# Nanobody mutations against a putative quinol monooxygenase

The target is a putative quinol monooxygenase from Sphingomonadaceae.

Target sequence: MPDLQHGSIATLIEFTVDVARLDEFLAYMAEVAPGTRSFAGNLGFWTYADPENPAHVVHHVAWDSLASQLRYMEWRESTGVFDMIRSFIIEGPQLTYWQLTDIY

Starting nanobody, numbered sequentially along the chain: DVQLVESGGGVVQPGGSLRLSCVASGYSIRNLVMGWYRQAPGKEREKVAHIYPRGSTDYADSAKGRFTISRDESKNTVYLQMNSLRPEDTAAYYCRAFDVNELAFYWGQGTLVTVSS

A model of the two together, with the target as the first chain:
């Protein structure tokens, strides 16, 4: 039930994980994702996988502002979660961000 | 690794202006979230401003209307124009970068700003 509205920020993070460690990565994400959803300013967190390569993923994280997204990223960097996530990655990450303009 | 070197600090009177510069090396600022933070004696570091890769900015309430963050990609440099300075703006000012591809933050060594009559 996203609280998305005009002006919300969508962060898209694309990367490929080592397929031999994919199950380990998914277990780690299940452990850390609740912290993302409860962080101040978070409006949602969706994960997607390439239907032709389940190790190729996109994380879609919604924020009420760019400032909230940056505070979240600072927190995750300081706790070592980003170091752990990087250890699974063989390609990327590539981060882009977008502002929600219309909901149909 | 990104390396950041600040300059432009100094002593000014209340109501004066300074322009801080932060030269980045090792990576293009085009792909970085750049920012300025400050730390007054005995206080924690606090945000002053950020500028995002495509030019969006945000400011702390204490900086709005007085300070402007900007960048010049050709010089790989970020600026903080500080106007209408007050004694409470006295602090060490630090440049900060966030590399979204490395998921890492970098800090400069700081430049001192003193506002006193």
């Amino acid at each position: 039930m996203p609280d998305l509205q005009h002006g919300s920020i969508a962060t898209l993070i694309e990367f490929t994980v080592d397929v031999a460690r994919l199950d380990e990565f998914l277990a780690y994400m299940a452990e850390v994702a609740p912290g993302t959803r409860s962080f101040a300013g978070n409006l949602g967190f969706w994960t997607y996988a390439d239907p032709e390569n389940p190790a190729h993923v996109v994380h879609h994280v919604a924020w009420d502002s760019l400032a909230s997204q940056l505070r979240y990223m600072e927190w995750r960097e300081s706790t070592g979660v980003f170091d752990m996530i990087r250890s699974f990655i063989i390609e990327g990450p590539q981060l882009t961000y977008w502002q929600l303009t219309d909901i149909y | 690794d990104v390396q950041l070197v600040e300059s432009g600090g100094g002593v000014v009177q209340p109501g004066g202006s300074l322009r801080l510069s932060c030269v980045a090396s090792g990576y293009s600022i085009r792909n970085l979230v750049m920012g300025w933070y400050r730390q007054a004696p005995g206080k924690e570091r606090e945000k002053v401003a950020h500028i995002y890769p495509r030019g969006s900015t945000d400011y702390a309430d204490s900086a709005k209307g007085r300070f402007t963050i900007s960048r010049d990609e050709s010089k790989n440099t970020v600026y903080l124009q500080m106007n209408s300075l007050r004694p409470e703006d006295t602090a060490a000012y630090y440049c900060r970068a966030f590399d979204v591809n490395e998921l890492a933050f970098y800090w400069g060594q700081g430049t001192l700003v003193t506002v006193s009559s």

The structures here are computed models, and every effect on binding comes from a computed interface score, not from an experiment.

## p.Pro53Ala

Pro53 sits in CDR2, the second of the nanobody's three binding loops. In the starting design it has no contact worth naming, because the model doesn't settle on one way of docking the nanobody. The mutation swaps a rigid ring for a small methyl side chain.

Here is the nanobody carrying p.Pro53Ala, which is predicted to match the working design in binding the target. Pro53 stays. Ala53 doesn't bring a trustworthy docked arrangement either, so there are no contacts to explain the result.

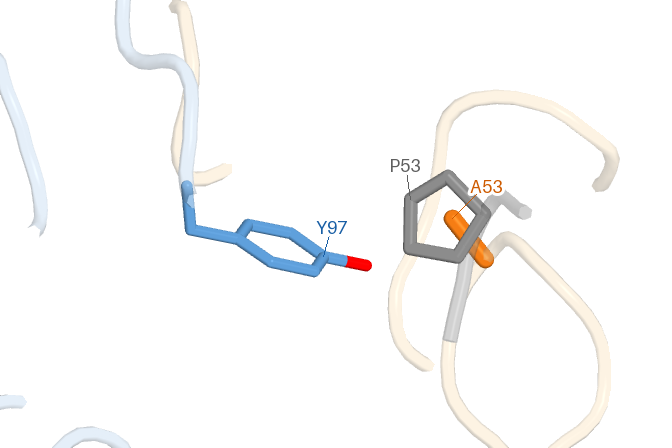
Close-up of p.Pro53Ala, with the old side chain in gray, the new one in orange and the target's Tyr97 in blue. Dashes in these pictures mark polar contacts in a single prediction; a bond that most other predictions lack is treated as absent in the text.

## p.Arg54Lys

Next door in CDR2 is Arg54, also without a dependable contact in the working design. Lysine keeps the positive charge and much of the length, but replaces arginine's broad, flat end group with a simple amine.

With p.Arg54Lys made, the nanobody's predicted affinity is preserved, and Arg54 is kept. The docking remains unsettled with Lys54. The shared charge may be why so little changes, though no contact confirms it.

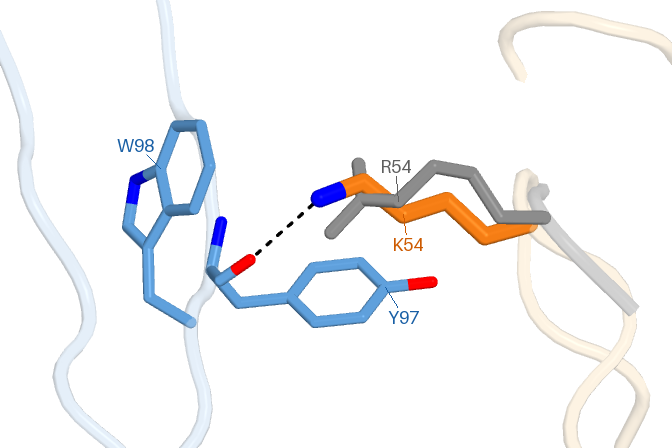
Close-up of p.Arg54Lys, with the target's Tyr97 and Trp98.

## p.Asp58Ser

Asp58 lies at the far end of CDR2, and its partners on the target are equally undefined at this stage. Serine is smaller and still polar, but it carries no charge.

Predicted binding to the target after p.Asp58Ser: unchanged, tentatively. The working design keeps Asp58. Ser58 has no reliable contacts in the model, so this variant can't tell us whether the negative charge matters.

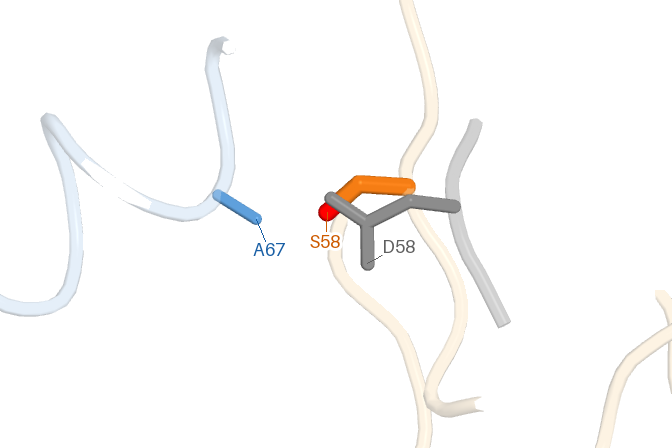
Close-up of p.Asp58Ser, with the target's Ala67.

## p.Tyr52Lys

Tyr52 is another CDR2 residue whose contacts can't yet be read. The mutation trades a large aromatic side chain for a flexible, positively charged one.

This is the nanobody carrying p.Tyr52Lys, which is predicted to underperform the working design in binding the target. Tyr52 stays. The model gives Lys52 no clear placement, so the contacts don't explain the drop. Loss of the aromatic ring is a plausible reason, but only an inference.

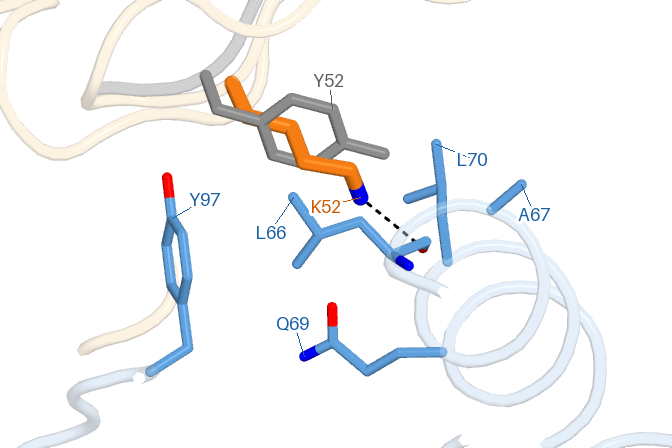
Close-up of p.Tyr52Lys, with the target's Leu66, Ala67, Gln69, Leu70 and Tyr97.

## p.Pro53Leu

This variant returns to position 53, where Pro53 still has no defined partner. Leucine is a larger, more flexible hydrophobic residue than the alanine tried earlier, and unlike proline it has a backbone NH.

Where p.Pro53Leu is made, the nanobody's predicted affinity climbs, and Leu53 joins the working design. The residue now has a readable position: it packs against the target's Tyr97, and its backbone hydrogen-bonds to that same residue. A likely reason is that leucine offers Tyr97 a greasy surface that alanine is too small to supply.

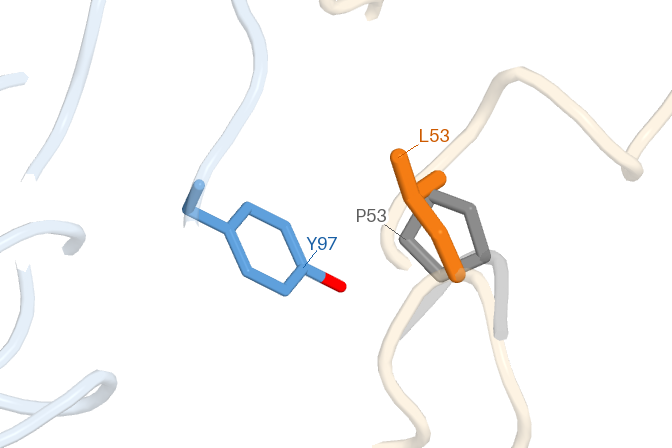
Close-up of p.Pro53Leu, with the target's Tyr97.

## p.Leu103Met

Leu103 is in CDR3, the third binding loop. It packs against the target's Phe82, Pro93 and Leu95, while its backbone hydrogen-bonds to Arg86. Methionine is also hydrophobic, but longer and unbranched.

Predicted binding to the target after p.Leu103Met: unchanged, tentatively. Leu103 is retained. Met103 keeps Phe82, Pro93 and the backbone bond to Arg86, but exchanges Leu95 for Ile13. One nonpolar side chain replacing another of similar bulk probably accounts for the even result.

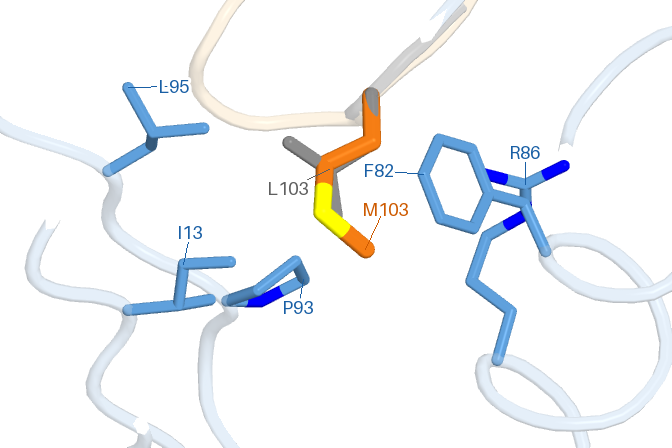
Close-up of p.Leu103Met, with the target's Ile13, Phe82, Arg86, Pro93 and Leu95.

## p.Leu53Ile

Leu53 currently packs on the target's Tyr97 and hydrogen-bonds to it through its backbone. Isoleucine has the same atoms in a different arrangement, with its branch closer to the backbone.

Here is the nanobody with p.Leu53Ile, which is expected to do less well than the working design in binding the target. Leu53 remains. Ile53 still packs on Tyr97, but the backbone hydrogen bond is gone. Since hydrophobicity is nearly the same, that lost bond is the likelier reason.

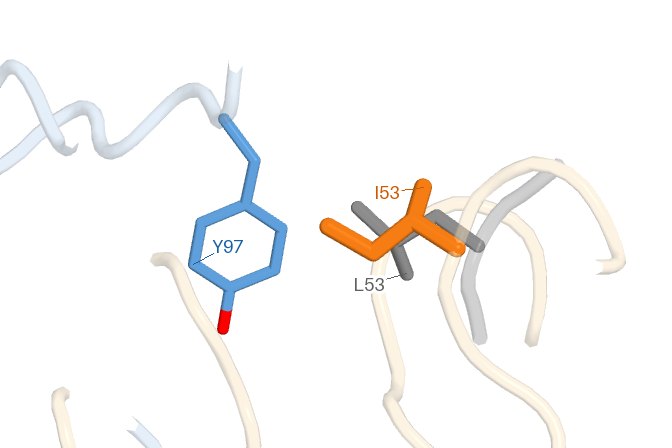
Close-up of p.Leu53Ile, with the target's Tyr97.

## p.Ala104Lys

Ala104, in CDR3, makes only slight contact with the target's Glu77 and Arg86, both on a helix. Lysine adds length and a positive charge in a spot with one acidic and one basic neighbor.

With p.Ala104Lys in place, the nanobody's predicted affinity rises, and Lys104 is carried forward. The contacts don't explain why: the one noted for Lys104 is its closeness to Arg86, a like charge that should be mildly unfavorable.

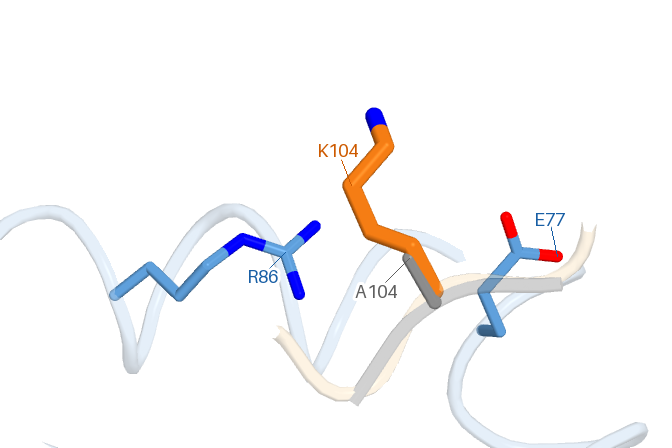
Close-up of p.Ala104Lys, with the target's Glu77 and Arg86.

## p.Val33Ile

Val33 belongs to CDR1, the first binding loop, and packs on the target's Leu70. Isoleucine extends the same kind of branched, nonpolar side chain by one carbon.

Predicted binding to the target after p.Val33Ile: no real change, tentatively. Val33 stays for now. Ile33 touches Leu70 and Tyr97 only lightly, so the extra carbon seems to buy no firmer packing here.

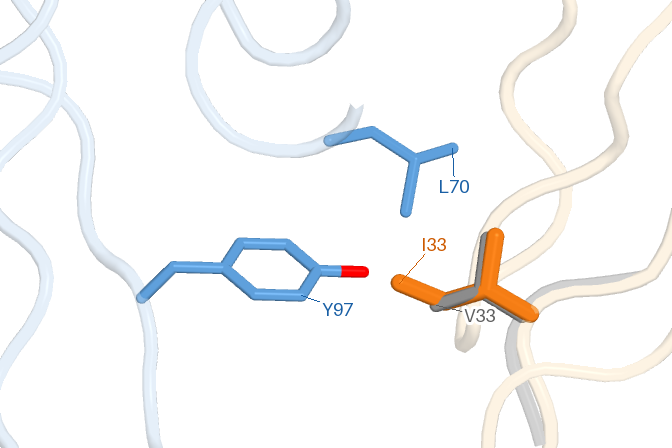
Close-up of p.Val33Ile, with the target's Leu70 and Tyr97.

## p.Val33Ile, p.Ser56Leu and p.Val100Thr

Three mutations arrive together. In the working design, Val33 packs on the target's Leu70, Ser56 in CDR2 just grazes Leu66, and Val100 in CDR3 packs on Leu95. Isoleucine and leucine add hydrophobic bulk, while threonine is close to valine in size but adds a hydroxyl.

This triple variant is predicted to outperform the working design in binding the target, and all three changes are adopted. Ile33 now packs on Tyr97, Leu56 packs on Leu66, and Thr100 keeps Leu95. Around them, Tyr52 swaps Leu70 for Tyr97 and gains a side-chain hydrogen bond to the backbone of Leu66. Phe98 moves from Leu70 to Phe82, and Leu53 gives up its backbone bond to Tyr97.

p.Val33Ile alone made little difference, so the gain probably needs one or both of the other mutations. Which one isn't resolved.

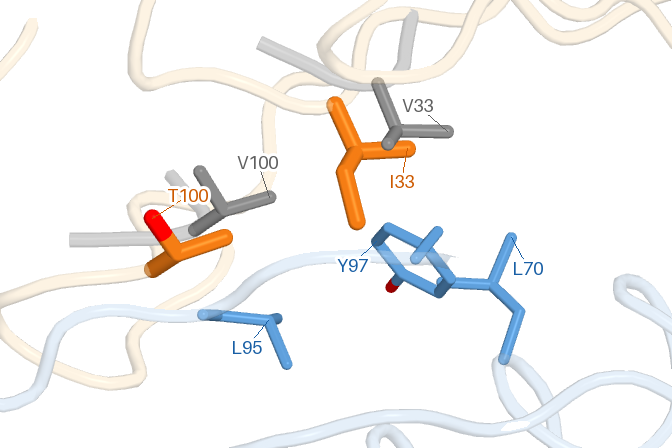
Close-up of p.Val100Thr and p.Val33Ile, with the target's Leu70, Leu95 and Tyr97.

## p.Phe98Asn

Phe98, in CDR3, packs on the target's Met73 and Phe82, two hydrophobic helix residues. Asparagine is much smaller and polar.

Where p.Phe98Asn is made, the nanobody's predicted affinity slips a long way, so Phe98 stays. Asn98 packs on Leu70 instead, and both earlier partners are lost. Nearby, Leu56 loses Leu66, although Leu53 regains its backbone bond to Tyr97. A small amide is probably a poor replacement for an aromatic ring on this greasy patch.

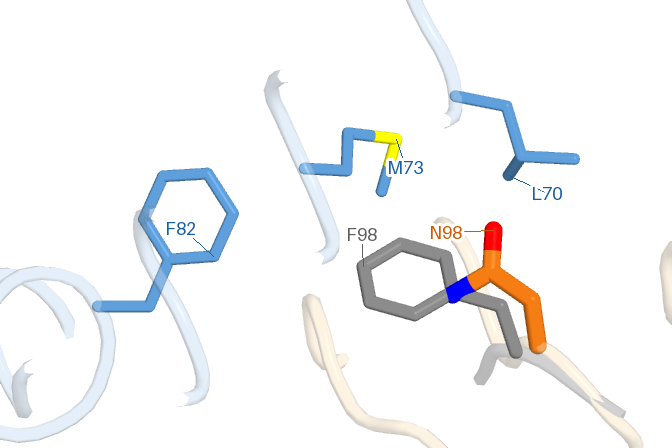
Close-up of p.Phe98Asn, with the target's Leu70, Met73 and Phe82.

## p.Leu56Tyr

Leu56 packs on the target's Leu66. Tyrosine offers a larger, aromatic side chain with a hydroxyl at its tip.

Predicted binding to the target after p.Leu56Tyr: reduced, tentatively. Leu56 is kept. Tyr56 still packs on Leu66, but the surroundings rearrange: Ile33 and Tyr52 no longer pack on Tyr97, and Tyr52 loses its hydrogen bond to the backbone of Leu66. The added bulk may be what disturbs these neighbors.

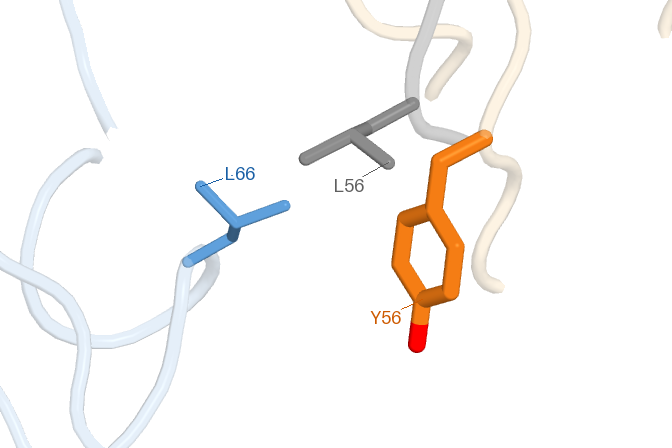
Close-up of p.Leu56Tyr, with the target's Leu66.

## p.Leu56Asp

The same position is changed again, still starting from Leu56 and its packing on Leu66. Aspartate is shorter than tyrosine and negatively charged, an unusual thing to place beside a leucine.

Here is the nanobody carrying p.Leu56Asp, which is predicted to bind the target better than the working design does. Asp56 becomes part of it. The new residue contacts Leu66 and Tyr97 and hydrogen-bonds to Tyr97. Arg54 also gains a backbone hydrogen bond to Tyr97, while Ile33 and Tyr52 pack on Leu70. A compact, polar side chain that can bond with Tyr97 probably suits this spot better than pure grease or a bulky ring.

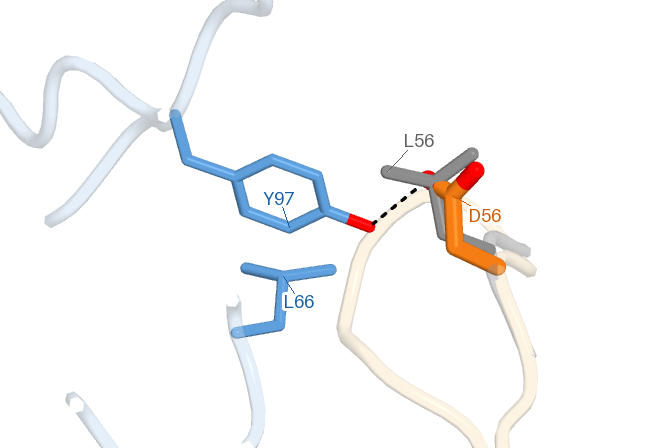
Close-up of p.Leu56Asp, with the target's Leu66 and Tyr97.

## p.Tyr52Pro, p.Phe98Met and p.Asn101Gln

Here three well-connected residues change at once. Tyr52 packs on the target's Leu66, Leu70 and Tyr97, and Phe98 on Met73 and Phe82. Asn101, in CDR3, hydrogen-bonds to Arg86 through both backbone and side chain, and its side chain also bonds to the backbone of Gly92.

With these three mutations made, the nanobody's predicted affinity falls sharply, and none is kept. The model no longer finds a dependable docking, so no replacement has readable contacts. Two aromatic rings are lost and an amide side chain is lengthened, but the variant can't say which change does the most harm.

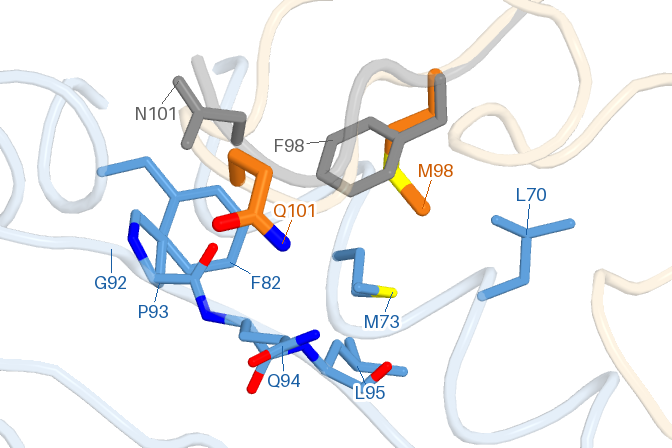
Close-up of p.Asn101Gln and p.Phe98Met, with the variant laid onto the earlier design's pose and the target's Leu70, Met73, Phe82, Gly92, Pro93, Gln94 and Leu95.

## p.Asp58Tyr

Asp58 now has a visible neighbor, but only a light touch on the target's Ala67. Tyrosine replaces a compact, charged side chain with a large aromatic one.

Predicted binding to the target after p.Asp58Tyr: reduced by a wide margin, tentatively. Asp58 stays. Tyr58 does pack on Ala67, and Lys47 gains a salt bridge with Glu74. Against that, Ile33 and Tyr52 lose Leu70, and Arg54 loses Trp98. The larger side chain may be forcing a costly shift.

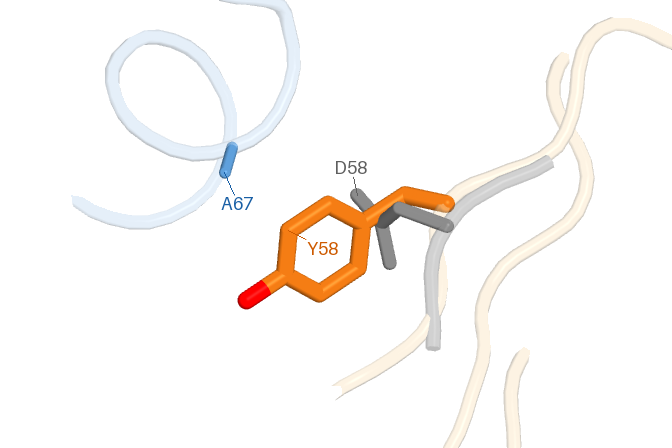
Close-up of p.Asp58Tyr, with the target's Ala67.

## p.Leu53Ile, a second time

This mutation is repeated in a changed setting. Leu53 now only brushes the target's Leu95 and Tyr97, and the backbone bond to Tyr97 comes from Arg54.

This is the nanobody with p.Leu53Ile, which is predicted to match the working design in binding the target. Leu53 is retained. Ile53 packs more fully on Leu95 and Tyr97, without a gain overall. The earlier penalty may be absent because Leu53 no longer has a backbone bond to lose.

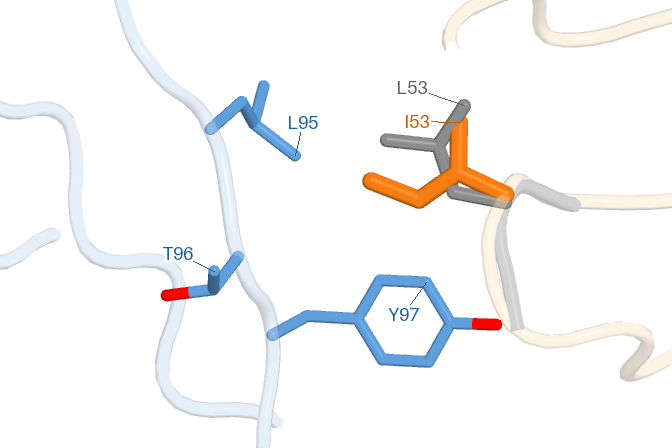
Close-up of p.Leu53Ile, with the target's Leu95, Thr96 and Tyr97.

## p.Arg54Ile, p.Gly55Ile and p.Asn101Met

Arg54 packs on the target's Tyr97 and Trp98, and hydrogen-bonds to Tyr97 through its own backbone and, by its side chain, to Tyr97's backbone. Gly55 barely reaches Tyr97. Asn101 holds Arg86 and the backbone of Gly92. All three become hydrophobic.

Where these mutations are made together, the nanobody's predicted affinity drops heavily, and all three are dropped. Ile54 has no lasting contact. Ile55 gains packing on Leu66 and Tyr97, but Met101 keeps only its backbone bond to Arg86, and Asp56 loses its bond to Tyr97. Losing polar side chains that were hydrogen-bonding is a likely cause, though the shares can't be separated.

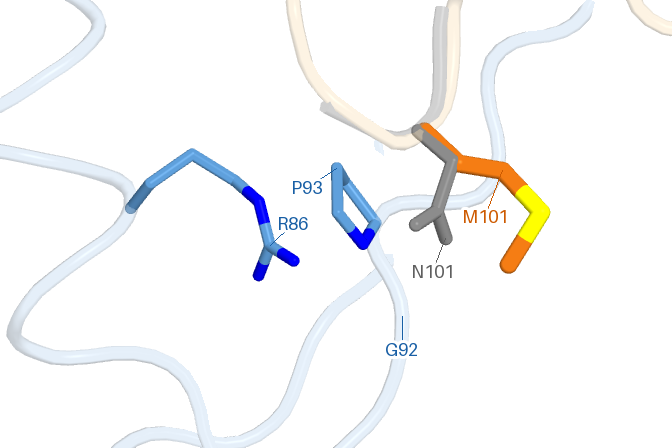
Close-up of p.Asn101Met, with the target's Arg86, Gly92 and Pro93.

## The final design

The best design overall is the working design left standing, with Ile33, Leu53, Asp56, Thr100 and Lys104. It is predicted to bind far better than the starting nanobody, and its docking is now modelled with confidence.

Final sequence: DVQLVESGGGVVQPGGSLRLSCVASGYSIRNLIMGWYRQAPGKEREKVAHIYLRGDTDYADSAKGRFTISRDESKNTVYLQMNSLRPEDTAAYYCRAFDTNELKFYWGQGTLVTVSS

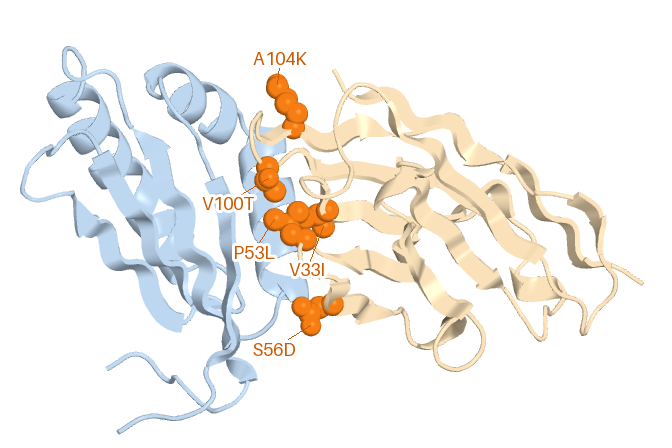
The whole final complex, with the target in pale blue, the binder in pale orange and the side chains that differ from the start as orange spheres.

## What this target wants from a binder

The predictions favor a binder that combines greasy contacts with well-placed polar ones. On the target's helices, Leu66, Leu70, Met73 and Phe82 call for hydrophobic or aromatic side chains. Tyr52, Phe98 and Phe105 meet that need. Lysine at 52 and asparagine at 98 both score worse on their own.

The strand around Tyr97 favors a mixture. Arg54 and Asp56 both bond there, and at position 56 aspartate is preferred to leucine, with tyrosine below leucine. Leucine at 53 helps over proline, while isoleucine there costs something only in the earlier setting.

Charges need partners. In the final model, Arg96 pairs with the target's Glu74, Glu102 with Arg86, and Lys104 with Asp83. Asn101 ties CDR3 to Arg86 and Gly92, so an amide of that length looks worth keeping, although both replacements were tested only alongside other mutations.

The main things to avoid are bulk at 56 and 58, and polar replacements at 98. Stripping hydrogen-bonding side chains from 54 and 101 together also looks risky. Lysine at 54 seemed harmless, but that was judged before the docking was settled.